# Refining a minibinder against an anti-sigma factor antagonist

The target is an anti-sigma factor antagonist from the Bacteroidota/Chlorobiota group.

Target sequence: MNYTINKIDGIAIFTLNENRLDANISGLVKGEFTALVKENSVRKMVIDLSSVESCDSSGLSTLLVANRLMGSVSGSLRIVCPSKKILTLIKITQLDKVLKLSNSYEEAMSELKLLH

Starting binder: SSESLDEVREILYKQLRKMAKKKFGDFADEIKEFENDTVDFIEWYLRFAGDDDDFAKAFDAILEEAMKELED

The two are predicted to dock like this:
């Protein structure tokens, strides 16, 4: 699984460099999110899906796990808005009401920097 | 349109609820998420999809079928 984790201004940035967020990698991705929150005490996180073109239900479950993990510690999560395919999936499932989506990395970072 | 989107969401919800009832059988009446709004139910279902391949496969198949109905 190709990914990077950076930390800028107290914000952890998880960047997925895979074409798909799906059942093949969902377990590994969930493990990384769990470690960031529980072992590294991350309280502000960006999930950058800019390179990801598609996602299945296991991928959606992965994003919901991240949202729940961050919520459990009163943290803040932003998901950088991915492909039109993923946006359509999130909209059809109405998970845009649950997940905070950002159109760009810059927007996500700006919004998180305004939080205390 | 928003009306077409709502129709796809209703198909998705109805079919996912049917699949979950089939999986849980007699316990389905004890699962309060079945009476919740569509968003709460889908979020609950996807938590199971992360832990159960059958739920994940059923969700993806039902979604694909619902999307075909919308494209016409």
């Amino acid at each position: 699984m190709n990914y990077t984790i950076n930390k800028i201004d107290g914000i952890a940035i998880f960047t997925l460099n895979e074409n798909r967020l799906d059942a093949n990698i969902s377990g590994l991705v969930k493990g990384e999110f769990t470690a960031l929150v529980k072992e590294n005490s991350v309280r502000k996180m960006v999930i950058d899906l800019s390179s990801v073109e598609s996602c299945d239900s296991s991928g959606l479950s992965t994003l919901l796990v991240a949202n729940r993990l961050m919520g459990s510690v009163s943290g803040s999560l932003r998901i950088v808005c991915p492909s039109k395919k993923i946006l359509t999936l999130i909209k059809i499932t109405q998970l845009d009401k649950v997940l905070k989506l950002s159109n760009s990395y810059e927007e996500a970072m700006s919004e998180l920097k305004l939080l205390h | 349109s928003s009306e077409s989107l709502d129709e796809v969401r209703e198909i998705l919800y109805k079919q996912l609820r049917k699949m979950a009832k089939k999986k849980f059988g007699d316990f389905a009446d004890e699962i309060k998420e079945f009476e919740n709004d569509t968003v709460d139910f889908i979020e609950w279902y996807l938590r199971f999809a992360g832990d159960d391949d059958d739920f994940a496969k059923a969700f993806d198949a039902i979604l694909e079928e619902a999307m075909k109905e919308l494209e016409d």

All structures and binding effects described here are computed predictions, not measurements.

## Around the target's Ile92 and Ser57

The first variant carries Arg9→Leu/Glu43→Asp, and its predicted binding is greatly reduced. In the starting binder, Arg9 hydrogen-bonds to the backbone of target Lys91 and Ile92, while Glu43 lies against target Leu64 and Val98. Leucine cannot make those bonds and aspartate has less reach, so either mutation could explain why the variant finds no reliable placement. The starting binder remains the template, the best design so far and the basis for the next variant.

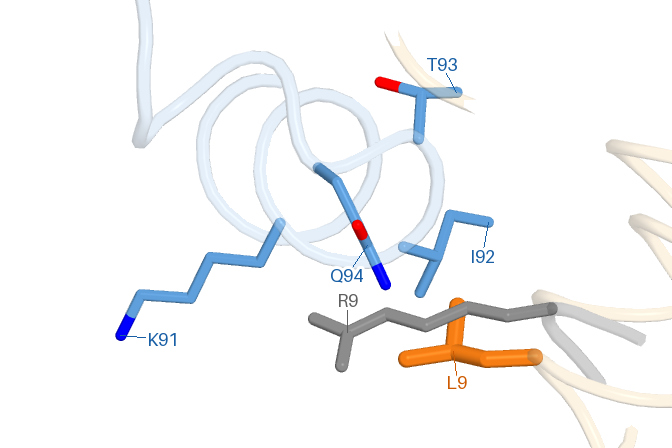
Arg9→Leu beside target Lys91, Ile92, Thr93 and Gln94, with the old side chain gray, the new one orange and target residues blue. In every panel, a dashed line is a polar contact in that particular model; the discussion ignores those that don't recur across predictions.

Phe59→Tyr scores far below the template. The phenylalanine on binder helix 4 rests against target Ser57, whereas the tyrosine variant cannot be docked with confidence. The added hydroxyl may lack room or a hydrogen-bonding partner.

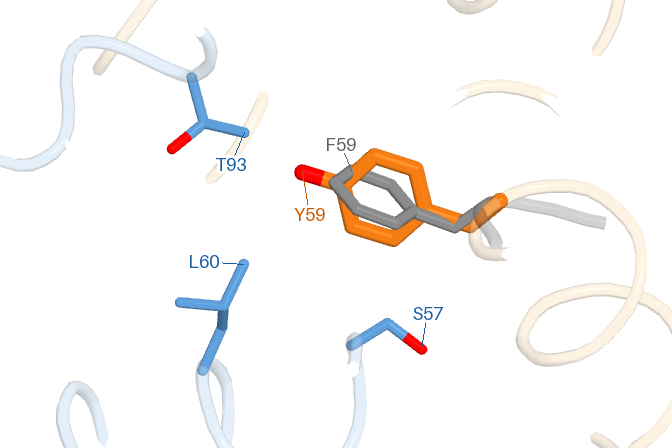
Phe59→Tyr with target Ser57, Leu60 and Thr93.

With Arg9→Gln, predicted affinity increases. Glutamine keeps the hydrogen bond to the target's Lys91 backbone and the contact with Gln94, and lies against Ile92 instead of bonding to it. Binder Leu12 also gains contact with target Thr93. A shorter, uncharged hydrogen-bond donor may let helix 1 settle more snugly. This variant becomes the template.

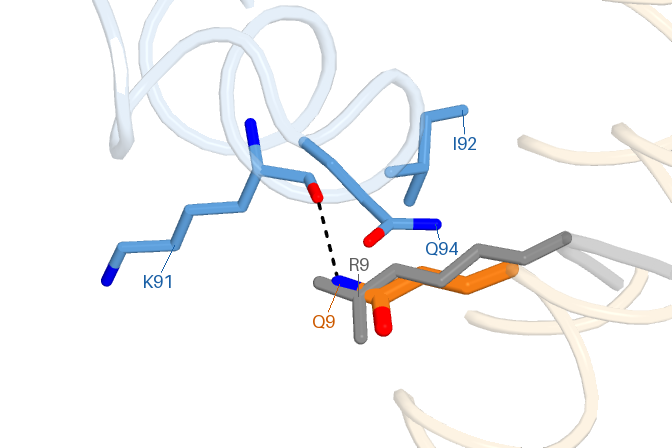
Arg9→Gln with target Lys91, Ile92 and Gln94.

For Gln9→Trp/Ile42→Met, the predicted effect is strongly negative. Tryptophan touches target Thr93 and Gln94 but gives up the Lys91 hydrogen bond, and binder Leu12 loses Thr93. Methionine meets target Thr93 and Leu95 just as isoleucine does, so the bulky ring is the likelier cause, though the two are not tested apart.

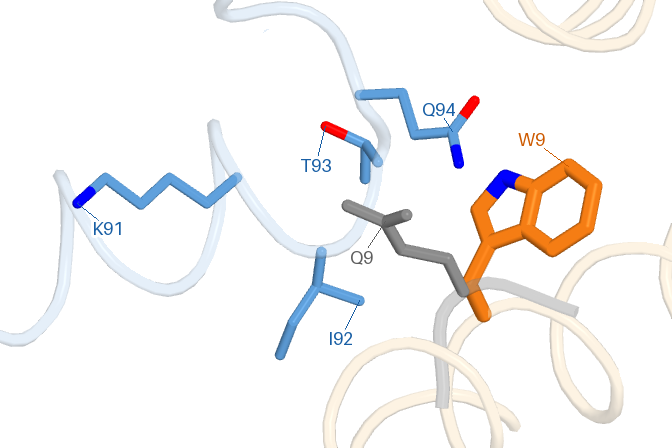
Gln9→Trp with target Lys91, Ile92, Thr93 and Gln94.

Val8→Ala/Leu63→Gly leaves predicted binding essentially unchanged. In the template, both side chains contact target Ile92, and Leu63 also reaches Leu89. Their small replacements only graze Ile92, while binder Phe59 gains target Leu60. That gain may offset the lost hydrophobic contact, but the mutations are not kept.

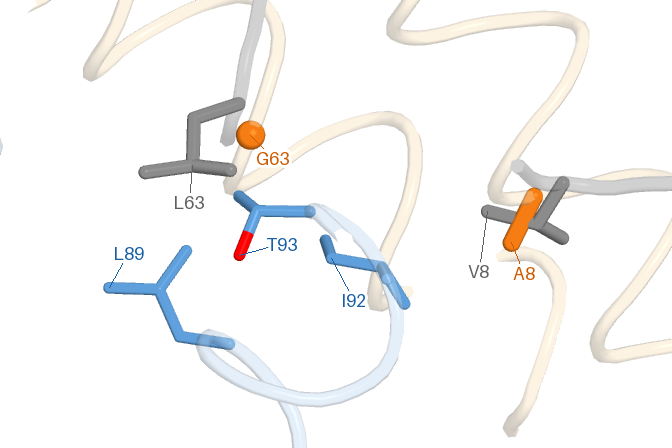
Leu63→Gly and Val8→Ala with target Leu89, Ile92 and Thr93.

Predicted affinity decreases sharply with Leu12→Pro. Leucine covers target Ile92 and Thr93, while proline holds no lasting contact. Binder Ile11 now meets Ile92, but Leu5 loses target Lys91 and Ile92, and Gln9 loses its hydrogen bond. Proline lacks the backbone NH that a helix needs, so it probably distorts helix 1 and displaces its neighbors.

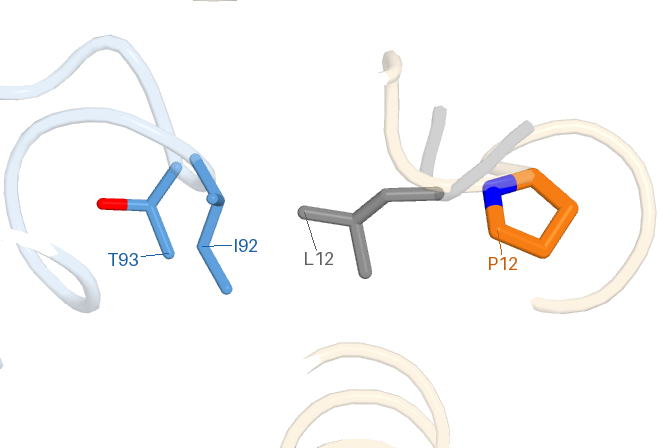
Leu12→Pro with target Ile92 and Thr93.

## Helix 3 and the rim of the interface

Leu46→Lys/Gly50→Met scores far below the template, and its position on the target is uncertain. Binder Leu46 normally sits against target Ser57, Leu60 and Leu64, with a backbone hydrogen bond to Ser61, and Gly50 only brushes Lys30 and Ser61. Placing a charge against two leucines is probably costly, although methionine could also crowd the site.

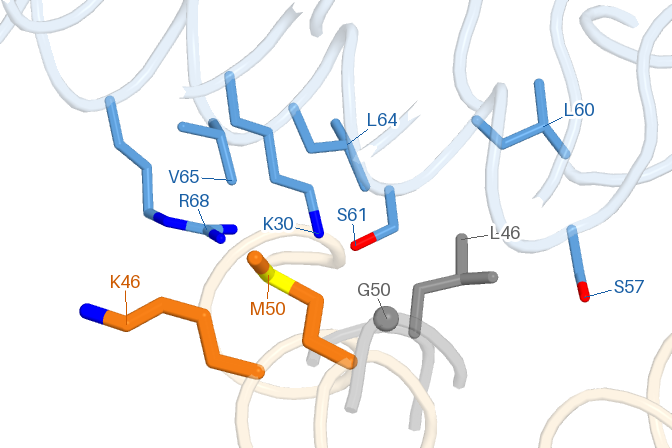
Leu46→Lys and Gly50→Met, laid onto the template's pose, near target Lys30, Ser57, Leu60, Ser61 and Leu64.

Predicted binding is improved by Gly50→Asp/Asp72→Asn. Where glycine offers almost nothing, Asp50 forms a salt bridge with target Lys30 and a hydrogen bond with Ser61. Binder Phe59 gains target Leu60 as Leu46 loses it, and the backbone hydrogen bonds from binder Leu46 and Ala56 disappear. Binder residue 72 stays off the interface, so the new charge pair is the probable, though not isolated, source of the gain. Both mutations enter the template.

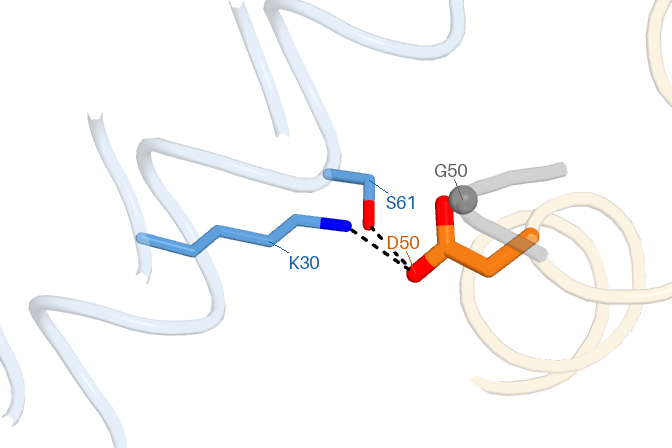
Gly50→Asp with target Lys30 and Ser61.

Asn36→Gly/Ala66→Leu also has a positive predicted effect, which the mutated residues' own contacts do not explain. Binder loop position 36 has no steady target contact, and position 66 only skims target Ile92, both before and after. Elsewhere, binder Leu46 regains target Leu60, and Leu63 gains Ile92 and Thr93, perhaps through a small adjustment of the helices. The pair is carried forward.

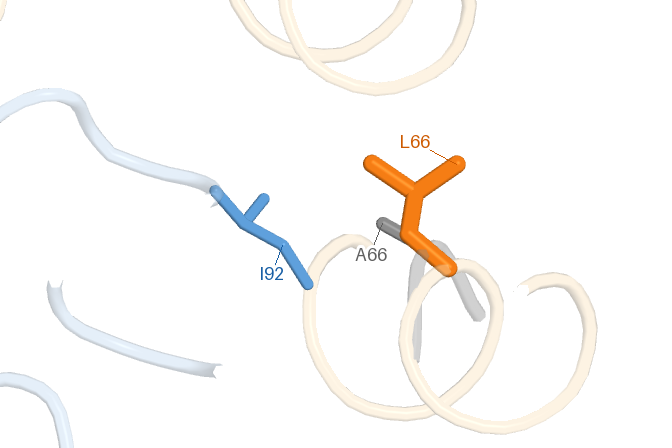
Ala66→Leu with target Ile92.

## From the target's Ser57 to Arg68

Glu43→Met/Phe59→Gly reduces predicted binding. Methionine preserves glutamate's contacts with target Leu64 and Val98, but glycine gives up all those of the ring, now with target Ser57, Leu60 and Thr93. Binder Arg47 also loses its contact with target Arg68, and Leu63 its contact with Thr93. The gap left by the ring is the more plausible cause.

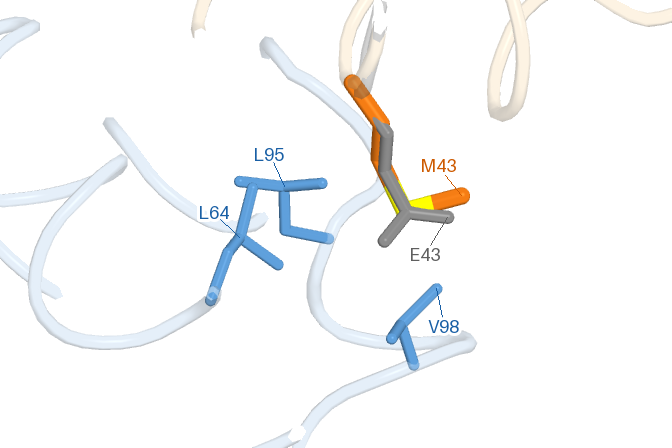
Glu43→Met with target Leu64, Leu95 and Val98.

With Gln9→Ile/Asp60→Arg, predicted affinity decreases steeply, and no dependable complex emerges. Isoleucine cannot replace the glutamine's hydrogen bond to target Lys91. Binder Asp60 bonds to both the backbone and side chain of target Ser57, and arginine is unlikely to reproduce this, even though it might attract target Asp56. Either loss could be responsible.

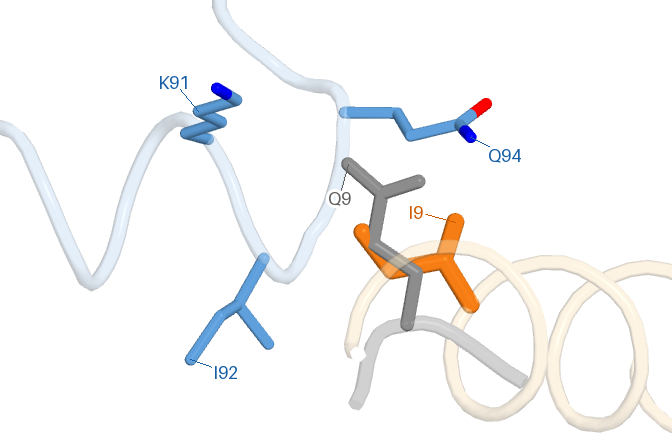
Gln9→Ile with target Lys91, Ile92 and Gln94.

Asp60→Gly alone scores below the template. Glycine removes the like-charge pairing with target Asp56, but also the hydrogen bonds to Ser57, and binder Leu63 loses target Ile92 and Thr93. The aspartate's bonds appear to be worth more than the repulsion costs, although glycine may also loosen helix 4.

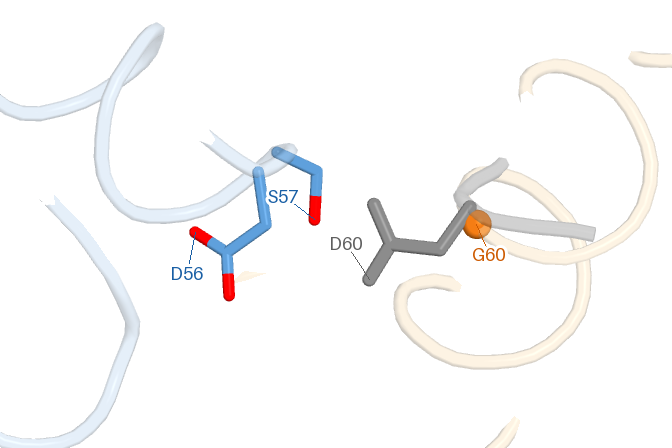
Asp60→Gly with target Asp56 and Ser57.

The predicted effect of Glu43→Gln is neutral, and the template stays. Both side chains lie against target Leu64 and Val98, suggesting that this position contributes through its carbon chain more than its charge.

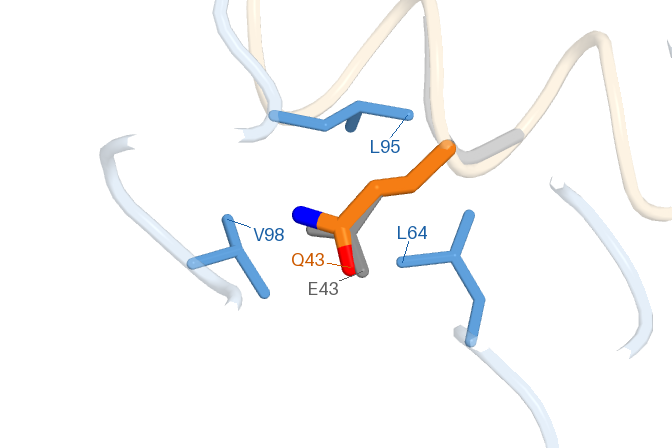
Glu43→Gln with target Leu64, Leu95 and Val98.

Glu43→Met/Arg47→Tyr scores about level with the template and is not adopted. Methionine again keeps target Leu64 and Val98. Tyrosine trades an arginine's like-charge contact with target Arg68 for contact with Leu64 and a hydrogen bond to its backbone, while binder Leu63 loses target Ile92. These changes may cancel out. The tolerance of methionine here also points to Phe59→Gly as the cause of the earlier decline.

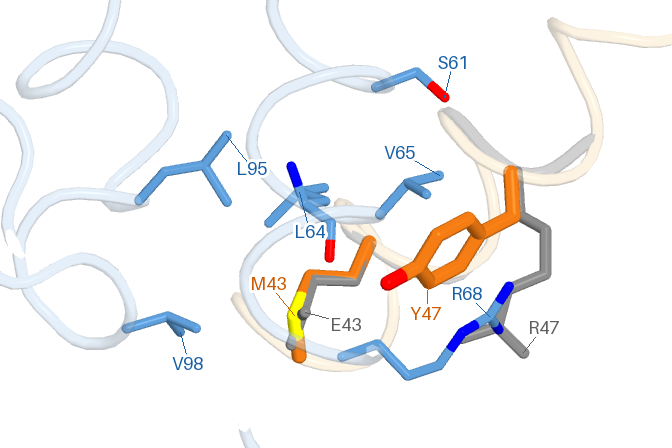
Glu43→Met and Arg47→Tyr with target Leu64, Arg68 and Val98.

## From the target's Lys85 to Val98

Predicted binding is much reduced with Leu12→Ile/Arg47→Lys. Isoleucine keeps target Ile92 but misses Thr93, and binder Leu70 loses Ile92. Lysine retains the positive charge near target Arg68 without arginine's close contact. Isoleucine branches nearer the backbone than leucine and may fit helix 1 less well, but lysine could share the blame.

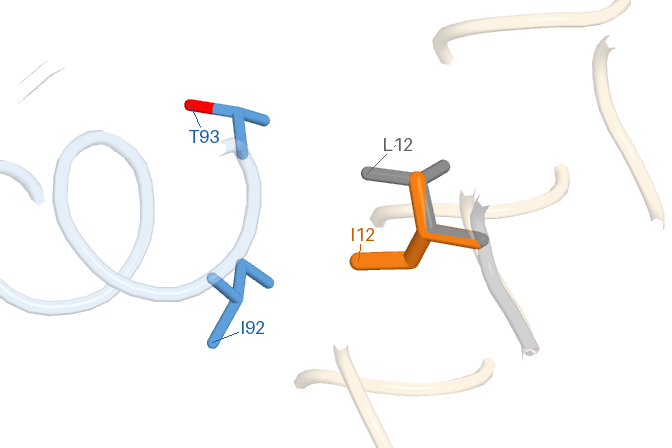
Leu12→Ile with target Ile92 and Thr93.

Asp60→Gln/Met67→Leu has a strongly negative predicted effect, leaving the binding arrangement unresolved. In the template, Asp60 bonds to target Ser57 and Met67 stretches across target Lys85, Thr88 and Ile92. Glutamine may be too long for the first role, and leucine too short and branched for the second.

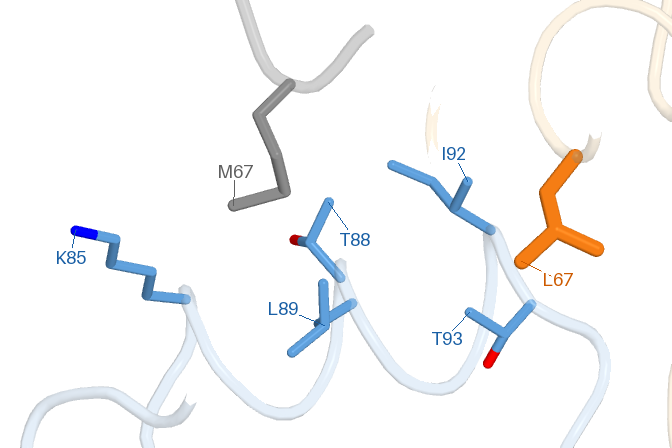
Met67→Leu, laid onto the template's pose, near target Lys85, Thr88, Leu89 and Ile92.

Leu12→Ile/Val39→Gln scores far below the template. Glutamine keeps valine's contact with target Gln94 and adds Val98, and binder Thr38 gains Gln94. However, Ile12 again misses target Thr93, binder Leu63 loses it too, and Leu46 loses target Leu60 and Leu64. Two large drops now share Leu12→Ile, which implicates that mutation without isolating it.

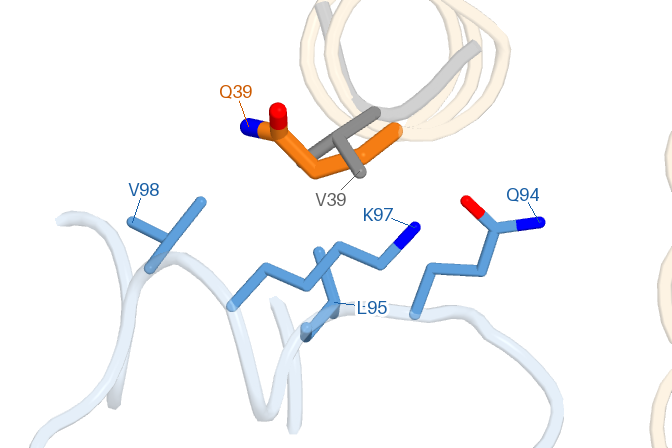
Val39→Gln with target Gln94, Leu95, Lys97 and Val98.

## The resulting design and the target's preferences

The best design carries Arg9→Gln/Asn36→Gly/Gly50→Asp/Ala66→Leu/Asp72→Asn. Its predicted binding is greatly improved over the starting binder, and its interface is modelled with confidence.

Final binder: SSESLDEVQEILYKQLRKMAKKKFGDFADEIKEFEGDTVDFIEWYLRFADDDDDFAKAFDAILEELMKELEN

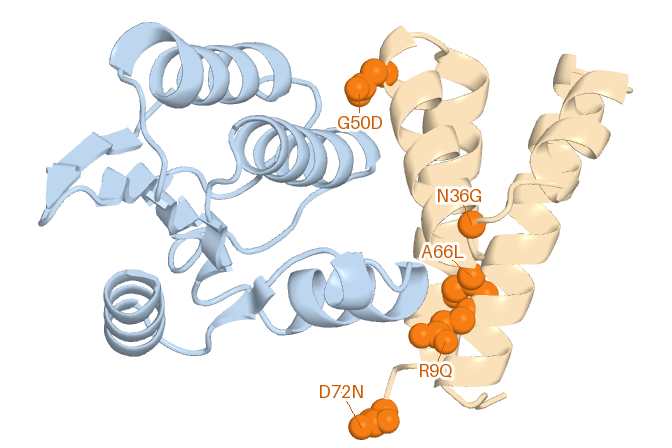
The final complex, with the target pale blue, the binder pale orange and side chains that differ from the start as orange spheres.

The predictions favor hydrophobic cover over two neighboring target patches. Around target Ile92 and Thr93, this comes from binder Leu5, Val8, Leu12, Ile42, Leu63, Met67 and Leu70. Leucine is preferred at position 12, whereas positions 8 and 63 tolerate being trimmed together. Around target Leu60 and Leu64, the favored binder residues are Leu46 and Phe59, whose ring seems to need its present size and nonpolar tip.

The models also favor well-placed polar side chains: binder Gln9 for the target's Lys91 backbone, Asp50 for Lys30 and Ser61, and Asp60 for Ser57. Binder position 43 accepts glutamate, glutamine or, apparently, methionine against target Leu64 and Val98.

The predictions argue against proline in helix 1, and against tyrosine at binder position 59 or glycine at 60. Paired mutations suggest, less firmly, avoiding hydrophobic residues at 9, isoleucine at 12, lysine at 46, glycine at 59 and long side chains at 60. Removing a like-charge pair brings no predicted gain in these variants, so the models favor keeping the hydrogen bonds and close contacts that such residues provide.